# Fitting a minibinder to the strands and loops of an NFACT domain

This site on a bacterial NFACT RNA-binding domain-containing protein posed a problem of mixed chemistry. Aromatic and aliphatic side chains lay on strands, flanked by loops rich in glycine, proline and basic residues. A binder had to cover nonpolar surface while accommodating nearby charges and exposed backbone.

Target sequence: MHLSPDGYQVLVGENAEANDYLLTRVARPNDWWLHVRAGTGAHVIIRTNNQPERVPRRTLEFAAKLAAQNSADRHAHIVEVDYTLRKYVRKPKGAPSGFALYTHEKTLAVRPNAP

Starting minibinder, 94 residues: SQEEEDEVEKRIVRKLVEVGKVFVPNLDGETRREMERILDRLEEIFKRDGPISELEAITDSPAFERNMRRLFRKLPKDMAEAFKKRYGIADFGQ

Here is the predicted structure of the unmutated complex.
């Protein structure tokens, strides 16, 4: 568990089973969900207390950096990270742990290795 | 709202159909035939703007679940990665 510079709780899945648990058991419908675009990596949840619109850009970037750092793209200079609300994320039946489809996403570009 | 939830579900099922249309032709045997039938049924429902309940009857079925598991076991890794890049698919990967 992490705290953003703005005091938001940020949760990072450490493996496929943890990603699945975060998605299906922990995240609430109006929490932010983040994942690197088109790749393998951690699911990241920002706890929004049902007020996702109040989460500042800096906290979104903080969470996106965590997603990029915990992904297959962690050594790239710039990584694109998708974010959407948990309520727009779905796990199809029969899909492996940690697999999810999502819609309504927006995208951030972050530098996983910058200070 | 229920209408918003239904729209989300329809968008997700549309992505599943698009996934299937790219990867199912690379399968063979019964799994390919079963997946083709599933995709054809889903596509037909979309064409007539059918209700979400008809889509869910398919995507919640044991046959769908079984064939999705077979698909993921048989999908070539390089093809799966290229597809994930195009369709907003999160993957466990770790």
């Amino acid at each position: 568990m992490h705290l953003s510079p703005d005091g938001y709780q940020v949760l990072v899945g450490e493996n496929a089973e943890a990603n699945d648990y975060l998605l299906t058991r922990v995240a609430r419908p109006n929490d932010w969900w983040l994942h690197v675009r088109a790749g393998t990596g951690a699911h990241v949840i920002i706890r929004t207390n049902n007020q996702p619109e109040r989460v500042p850009r800096r906290t979104l970037e903080f969470a996106a950096k965590l997603a990029a750092q915990n992904s297959a793209d962690r050594h790239a200079h710039i990584v694109e990270v998708d974010y959407t609300l948990r309520k727009y994320v779905r796990k199809p039946k029969g899909a492996p742990s940690g697999f999810a489809l999502y819609t309504h996403e927006k995208t951030l570009a972050v530098r996983p290795n910058a200070p | 709202s229920q209408e918003e939830e239904d729209e989300v579900e329809k968008r997700i099922v549309r992505k599943l159909v698009e996934v299937g249309k790219v990867f199912v032709p690379n399968l063979d045997g019964e799994t390919r035939r079963e997946m083709e039938r599933i995709l054809d049924r889903l596509e037909e429902i979309f064409k007539r703007d059918g209700p979400i309940s008809e889509l869910e009857a398919i995507t919640d079925s044991p046959a769908f679940e079984r064939n999705m598991r077979r698909l993921f076991r048989k999908l070539p890794k390089d093809m799966a990665e290229a597809f994930k890049k195009r369709y907003g698919i999160a993957d466990f990967g770790q």

All structures and binding outcomes here came from computation, not experiment. Each design was built on the best design so far, and substitutions were carried forward only if they improved predicted binding.

## The first helix and the binder's tail

When arginine 11 to glutamate was modeled, the stability of the complex was essentially unaffected. Arg11, on the binder's first helix, had rested against target Thr103 and His104. Glutamate gave up His104 but stayed against Thr103 and hydrogen-bonded to it, apparently an even trade. The starting design stood.

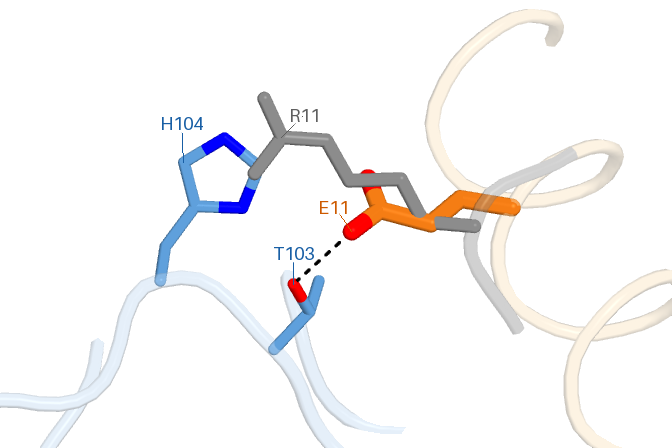
Arginine 11 to glutamate, with the old side chain gray, the new one orange, and target Thr103 and His104 blue. The close-ups each come from a single predicted structure, whose polar contacts are dashed; only those that persist from model to model count as bonds in the text.

When lysine 84 to glutamate and phenylalanine 92 to glutamate were introduced together, predicted binding weakened. On the binder's fifth helix, Lys84 had lacked a steady partner, and Glu84 only grazed target Ala38 to Thr40. In the tail, Glu92 kept phenylalanine's contact with target Ala16, reached Asn15, and hydrogen-bonded to Asn19 and the Ala42 backbone. Those bonds may not have repaid the cost of desolvating a carboxylate, but neither substitution could be blamed alone.

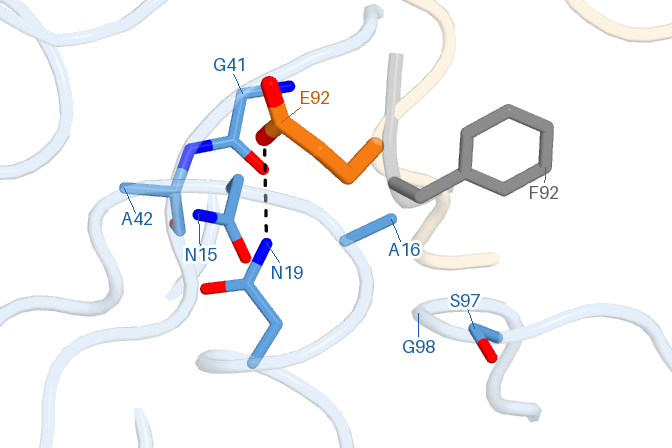
Phenylalanine 92 to glutamate, with target Asn15, Ala16, Asn19 and Ala42.

## The fourth helix and the target's proline-flanked loop

After phenylalanine 64 to tyrosine, computed binding was on par with the starting design. Binder Phe64 had only brushed target Lys93, and tyrosine held no lasting contact, so the added hydroxyl seemed to have nothing to engage.

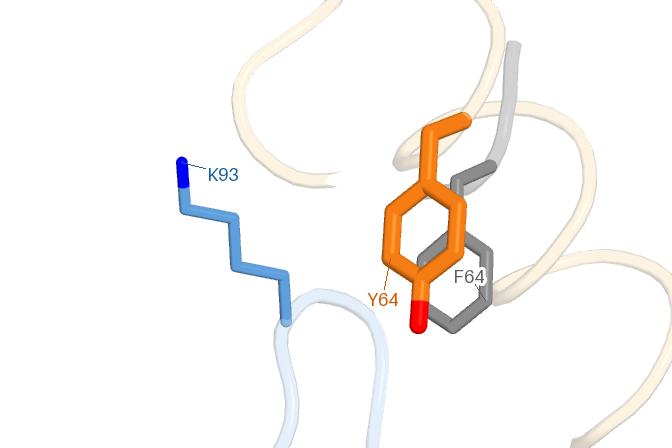
Phenylalanine 64 to tyrosine, with target Lys93.

The predicted effect of glutamate 65 to histidine was negative. Binder Glu65 had lain against target Lys93, whereas histidine settled against Pro92 and Ala95. New salt bridges formed elsewhere, but the first helix lost several contacts, including the bridge from binder Glu5 to target Arg90 and the packing of binder Leu16 against target Leu101. Removing an acid beside a lysine may have shifted the whole binder.

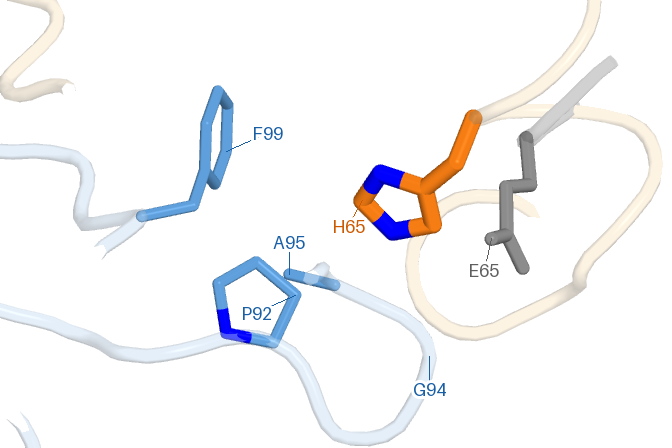
Glutamate 65 to histidine, with the old binder laid onto the new pose near target Pro92, Gly94, Ala95 and Phe99.

With phenylalanine 72 to arginine, binding was expected to weaken greatly. The binder's phenyl ring had nestled against target Ala95, Pro96 and Phe99. The variant could not be docked reliably, so its contacts were unknown, but a charged, strongly hydrated group was probably a poor match for that nonpolar patch.

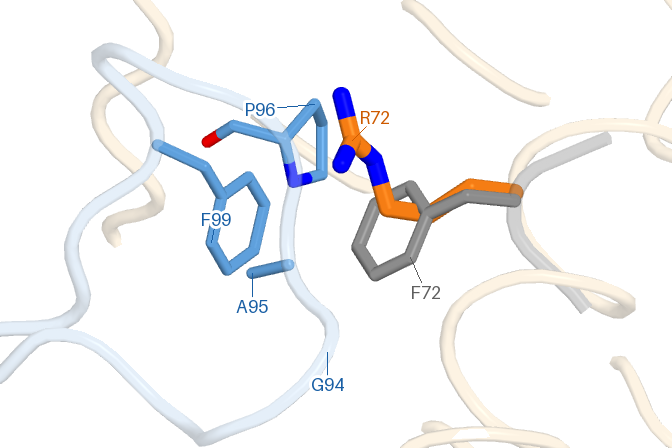
Phenylalanine 72 to arginine, laid onto the earlier design's pose beside target Gly94, Ala95, Pro96 and Phe99.

## The first helix along target Tyr88 and Thr103

Once glutamate 4 to lysine was introduced, the modeled interaction weakened. Binder Glu4 had hydrogen-bonded to target Tyr88, while lysine found no steady partner. The loss of that acceptor was a likely cause, perhaps compounded by placing positive charge near target Lys87.

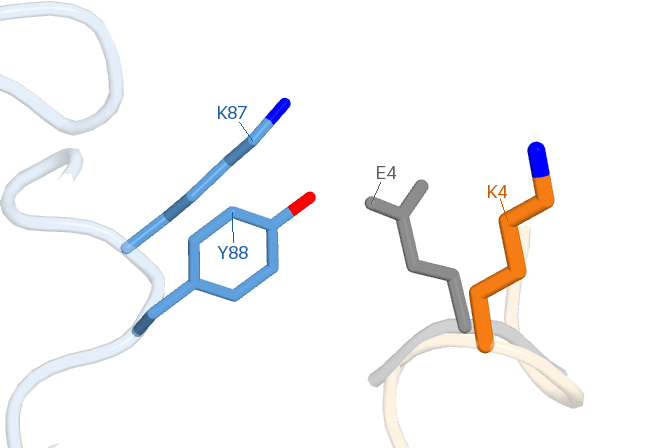
Glutamate 4 to lysine, with target Lys87 and Tyr88.

When arginine 11 to asparagine was modeled, the complex was destabilized. The shorter side chain lost target Thr103 and scarcely reached His104. Unlike glutamate, it apparently surrendered arginine's packing without gaining a hydrogen bond in return.

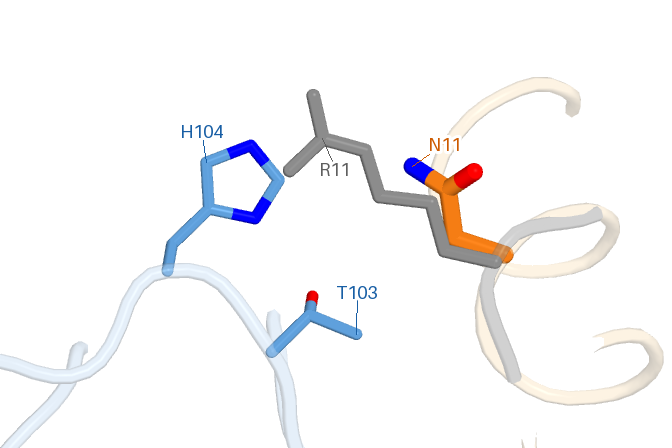
Arginine 11 to asparagine, with target Thr103 and His104.

When glutamate 4 to tryptophan and methionine 68 to aspartate were introduced, predicted binding fell sharply, and no trustworthy arrangement of the complex emerged. The pair removed the carboxylate that had bonded to target Tyr88 and put a charge where the binder's fourth helix had leaned on target Gly94. Either change could have been costly, and this design did not separate them.

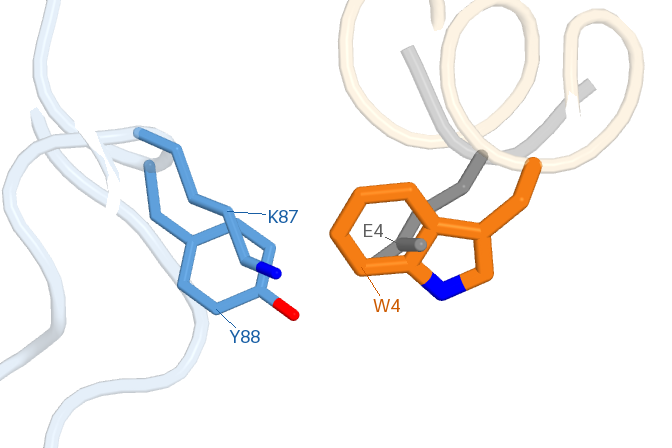
Glutamate 4 to tryptophan, with target Lys87 and Tyr88.

After arginine 11 to tyrosine, computed binding was worse than that of the best design so far, still the starting sequence. The ring lay against target Thr103 but neither hydrogen-bonded to it nor retained His104, suggesting that packing on Thr103 alone was insufficient. Binder Glu9 also stopped packing against target Arg90, although the same loss had been tolerated with tyrosine at binder position 64.

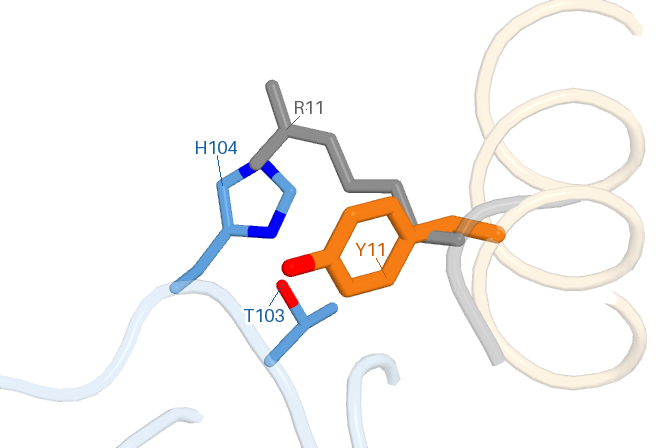
Arginine 11 to tyrosine, with target Thr103 and His104.

## The rim and the binder's short strand

The predicted effect of arginine 69 to glutamine was neutral. Both side chains leaned from the binder's fourth helix onto target Gly94, so this contact appeared to have no need of a positive charge.

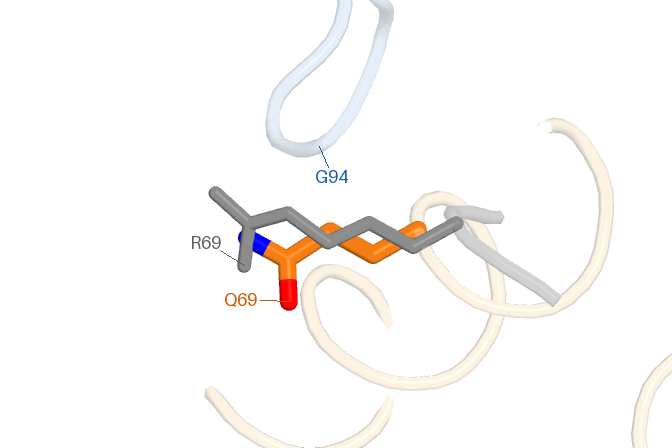
Arginine 69 to glutamine, with target Gly94.

With glutamate 5 to leucine and isoleucine 89 to methionine, binding was expected to stay about the same. Leucine forfeited the salt bridge to target Arg90 and only skimmed that residue and Lys87. On the binder's strand, methionine covered target Phe99 and Leu101 as isoleucine had, consistent with their shared nonpolar character. Both substitutions may have been harmless, or their effects may have canceled.

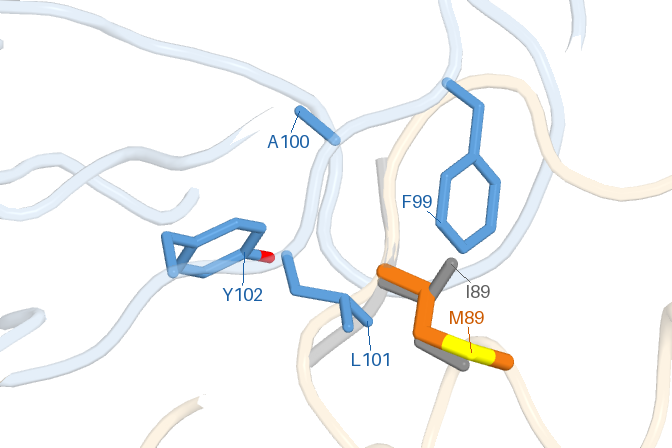
Isoleucine 89 to methionine, with target Phe99, Ala100, Leu101 and Tyr102.

Once glutamine 94 to serine was introduced, the modeled interaction persisted essentially unaltered. The binder's terminal glutamine had made only glancing contact with target Ala16, and serine made none that lasted, so there was probably little to lose.

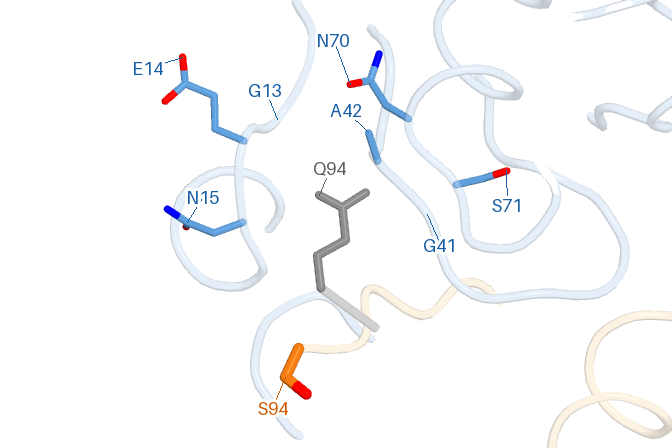
Glutamine 94 to serine, with target Glu14, Asn15, Gly41 and Ala42.

## The helices and their facing loops

When glutamate 81 to arginine was modeled, the complex was stabilized. On the binder's fifth helix, Glu81 had hardly reached target Thr40. Arginine lay against target Ala38, hydrogen-bonded to its backbone and formed a salt bridge with Asp73. Its length and guanidinium group plausibly suited a spot offering both a backbone acceptor and a carboxylate. Binder Lys84 also settled against target Ala38, and binder Arg11 exchanged its contact with target His104 for a hydrogen bond to Thr103. This became the best design so far, and Arg81 was carried forward.

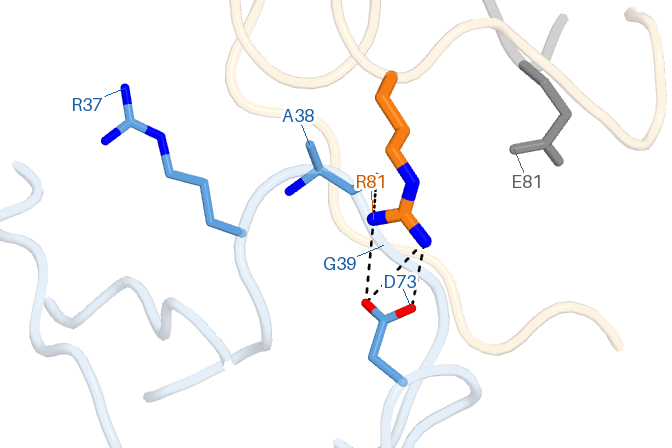
Glutamate 81 to arginine, with the old binder laid onto the new pose near target Arg37, Ala38, Gly39 and Asp73.

When glutamate 5 to lysine and phenylalanine 72 to tyrosine were introduced into that design, predicted binding was greatly weakened. Lysine lost the salt bridge to target Arg90 and found no replacement, while tyrosine kept the ring's contacts with target Gly94, Ala95, Pro96 and Phe99. Charge repulsion or a poorly solvated hydroxyl might have contributed, but the contacts did not explain so large a loss, and neither substitution was tested alone.

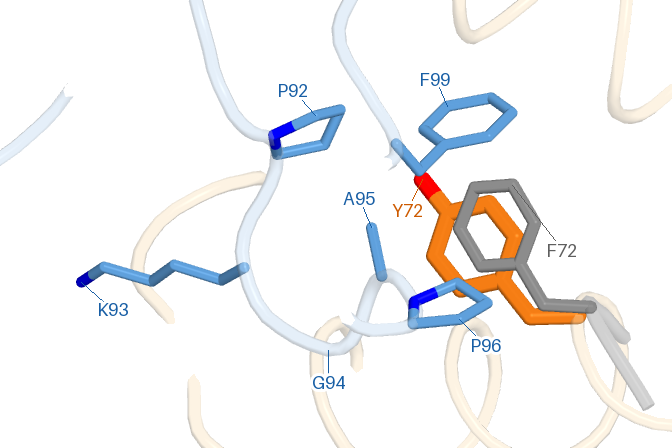
Phenylalanine 72 to tyrosine, with target Gly94, Ala95, Pro96 and Phe99.

After arginine 11 to histidine, computed binding roughly matched the best design so far. Histidine reproduced both arginine's packing and its hydrogen bond with target Thr103. Together with the glutamate result, this suggested that a well-placed polar group mattered more here than charge. Binder Arg11 was retained.

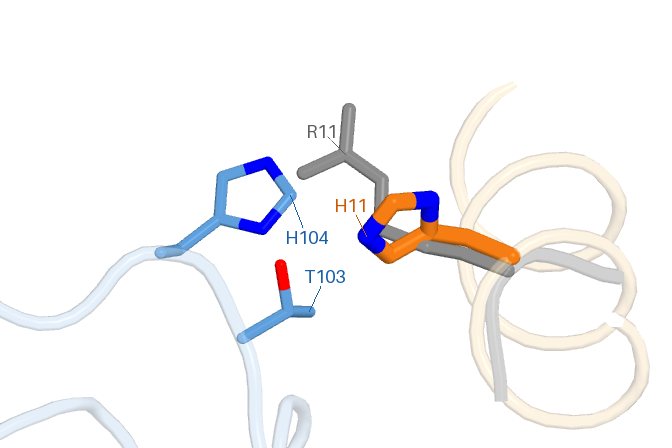
Arginine 11 to histidine, with target Thr103 and His104.

The predicted effect of lysine 84 to alanine was negative. Although idle in the starting design, binder Lys84 now rested on target Ala38 and hydrogen-bonded to Thr40, whereas alanine only grazed Ala38. Binder Arg81 also lost its packing against target Ala38, and binder Asp91 its backbone hydrogen bond to target His35. The long lysine therefore seemed to help seat its neighbors, and it stayed.

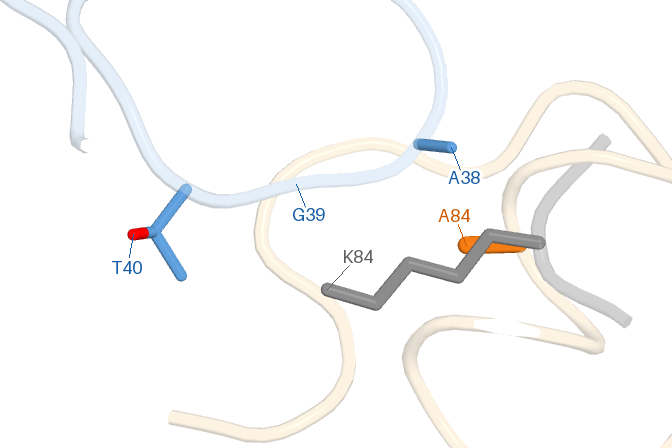
Lysine 84 to alanine, with target Ala38, Gly39 and Thr40.

With arginine 11 to glutamate and valine 19 to isoleucine, binding was expected to improve. Glutamate preserved the packing and hydrogen bond with target Thr103. Farther along the binder's first helix, Val19 had made no steady contact, but isoleucine, one carbon larger, reached target Leu101. Since glutamate alone had been neutral in the starting design, the added nonpolar contact was the likelier source of the gain, although isoleucine was never tested alone. Both substitutions were kept.

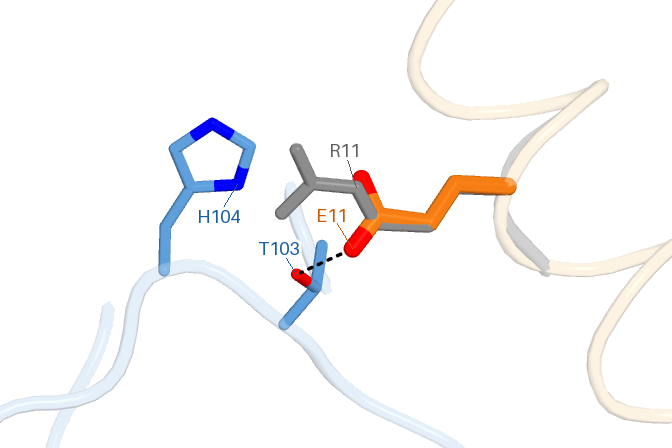
Arginine 11 to glutamate, beside target Thr103 and His104.

## The interface as a whole

The best design overall combined arginine 11 to glutamate, valine 19 to isoleucine and glutamate 81 to arginine. Its predicted binding was far better than that of the starting design, and its interface was modeled with confidence.

Final sequence: SQEEEDEVEKEIVRKLVEIGKVFVPNLDGETRREMERILDRLEEIFKRDGPISELEAITDSPAFERNMRRLFRKLPKDMARAFKKRYGIADFGQ

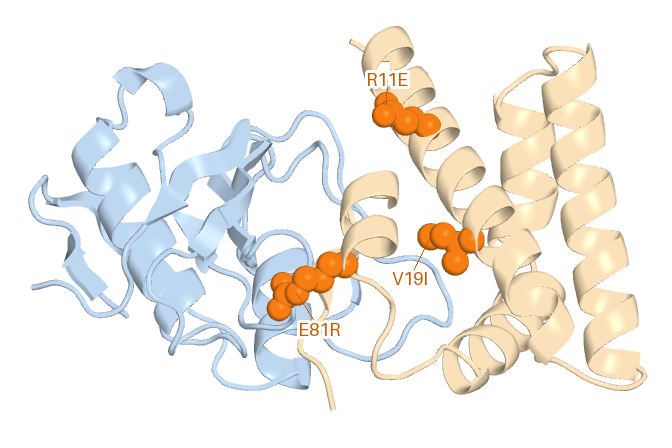
The whole final complex, with the target pale blue, the binder pale orange, and side chains that differ from the start as orange spheres.

The predictions favored a nonpolar center. Binder Ile12, Leu16, Ile19 and Ile89 gathered around target Leu101, and binder Phe72 covered target Phe99 and the loop from Pro92 to Pro96. Alongside them, binder Gly88, Ala90 and Asp91 paired their backbones with target Tyr102, Ala100 and Gly41, respectively, although those binder positions were never varied. Binder Phe92 lay against target Glu14 to Ala16.

Around that center, the models favored polar side chains able to reach specific partners. On the binder, this meant arginine at 81 for target Ala38 and Asp73, lysine at 84 for the same Ala38 loop, glutamates at 4 and 65 for target Tyr88 and Lys93, and a hydrogen-bonding group at 11 for target Thr103. Binder positions 64, 69 and 94 tolerated the modest changes tried.

The predictions argued against arginine at binder position 72, lysine at 4, histidine at 65, alanine at 84, and asparagine or tyrosine at 11. Lysine at 5, tyrosine at 72, tryptophan at 4 and acids at 68, 84 or 92 also warranted caution, though each was tested only as part of a pair.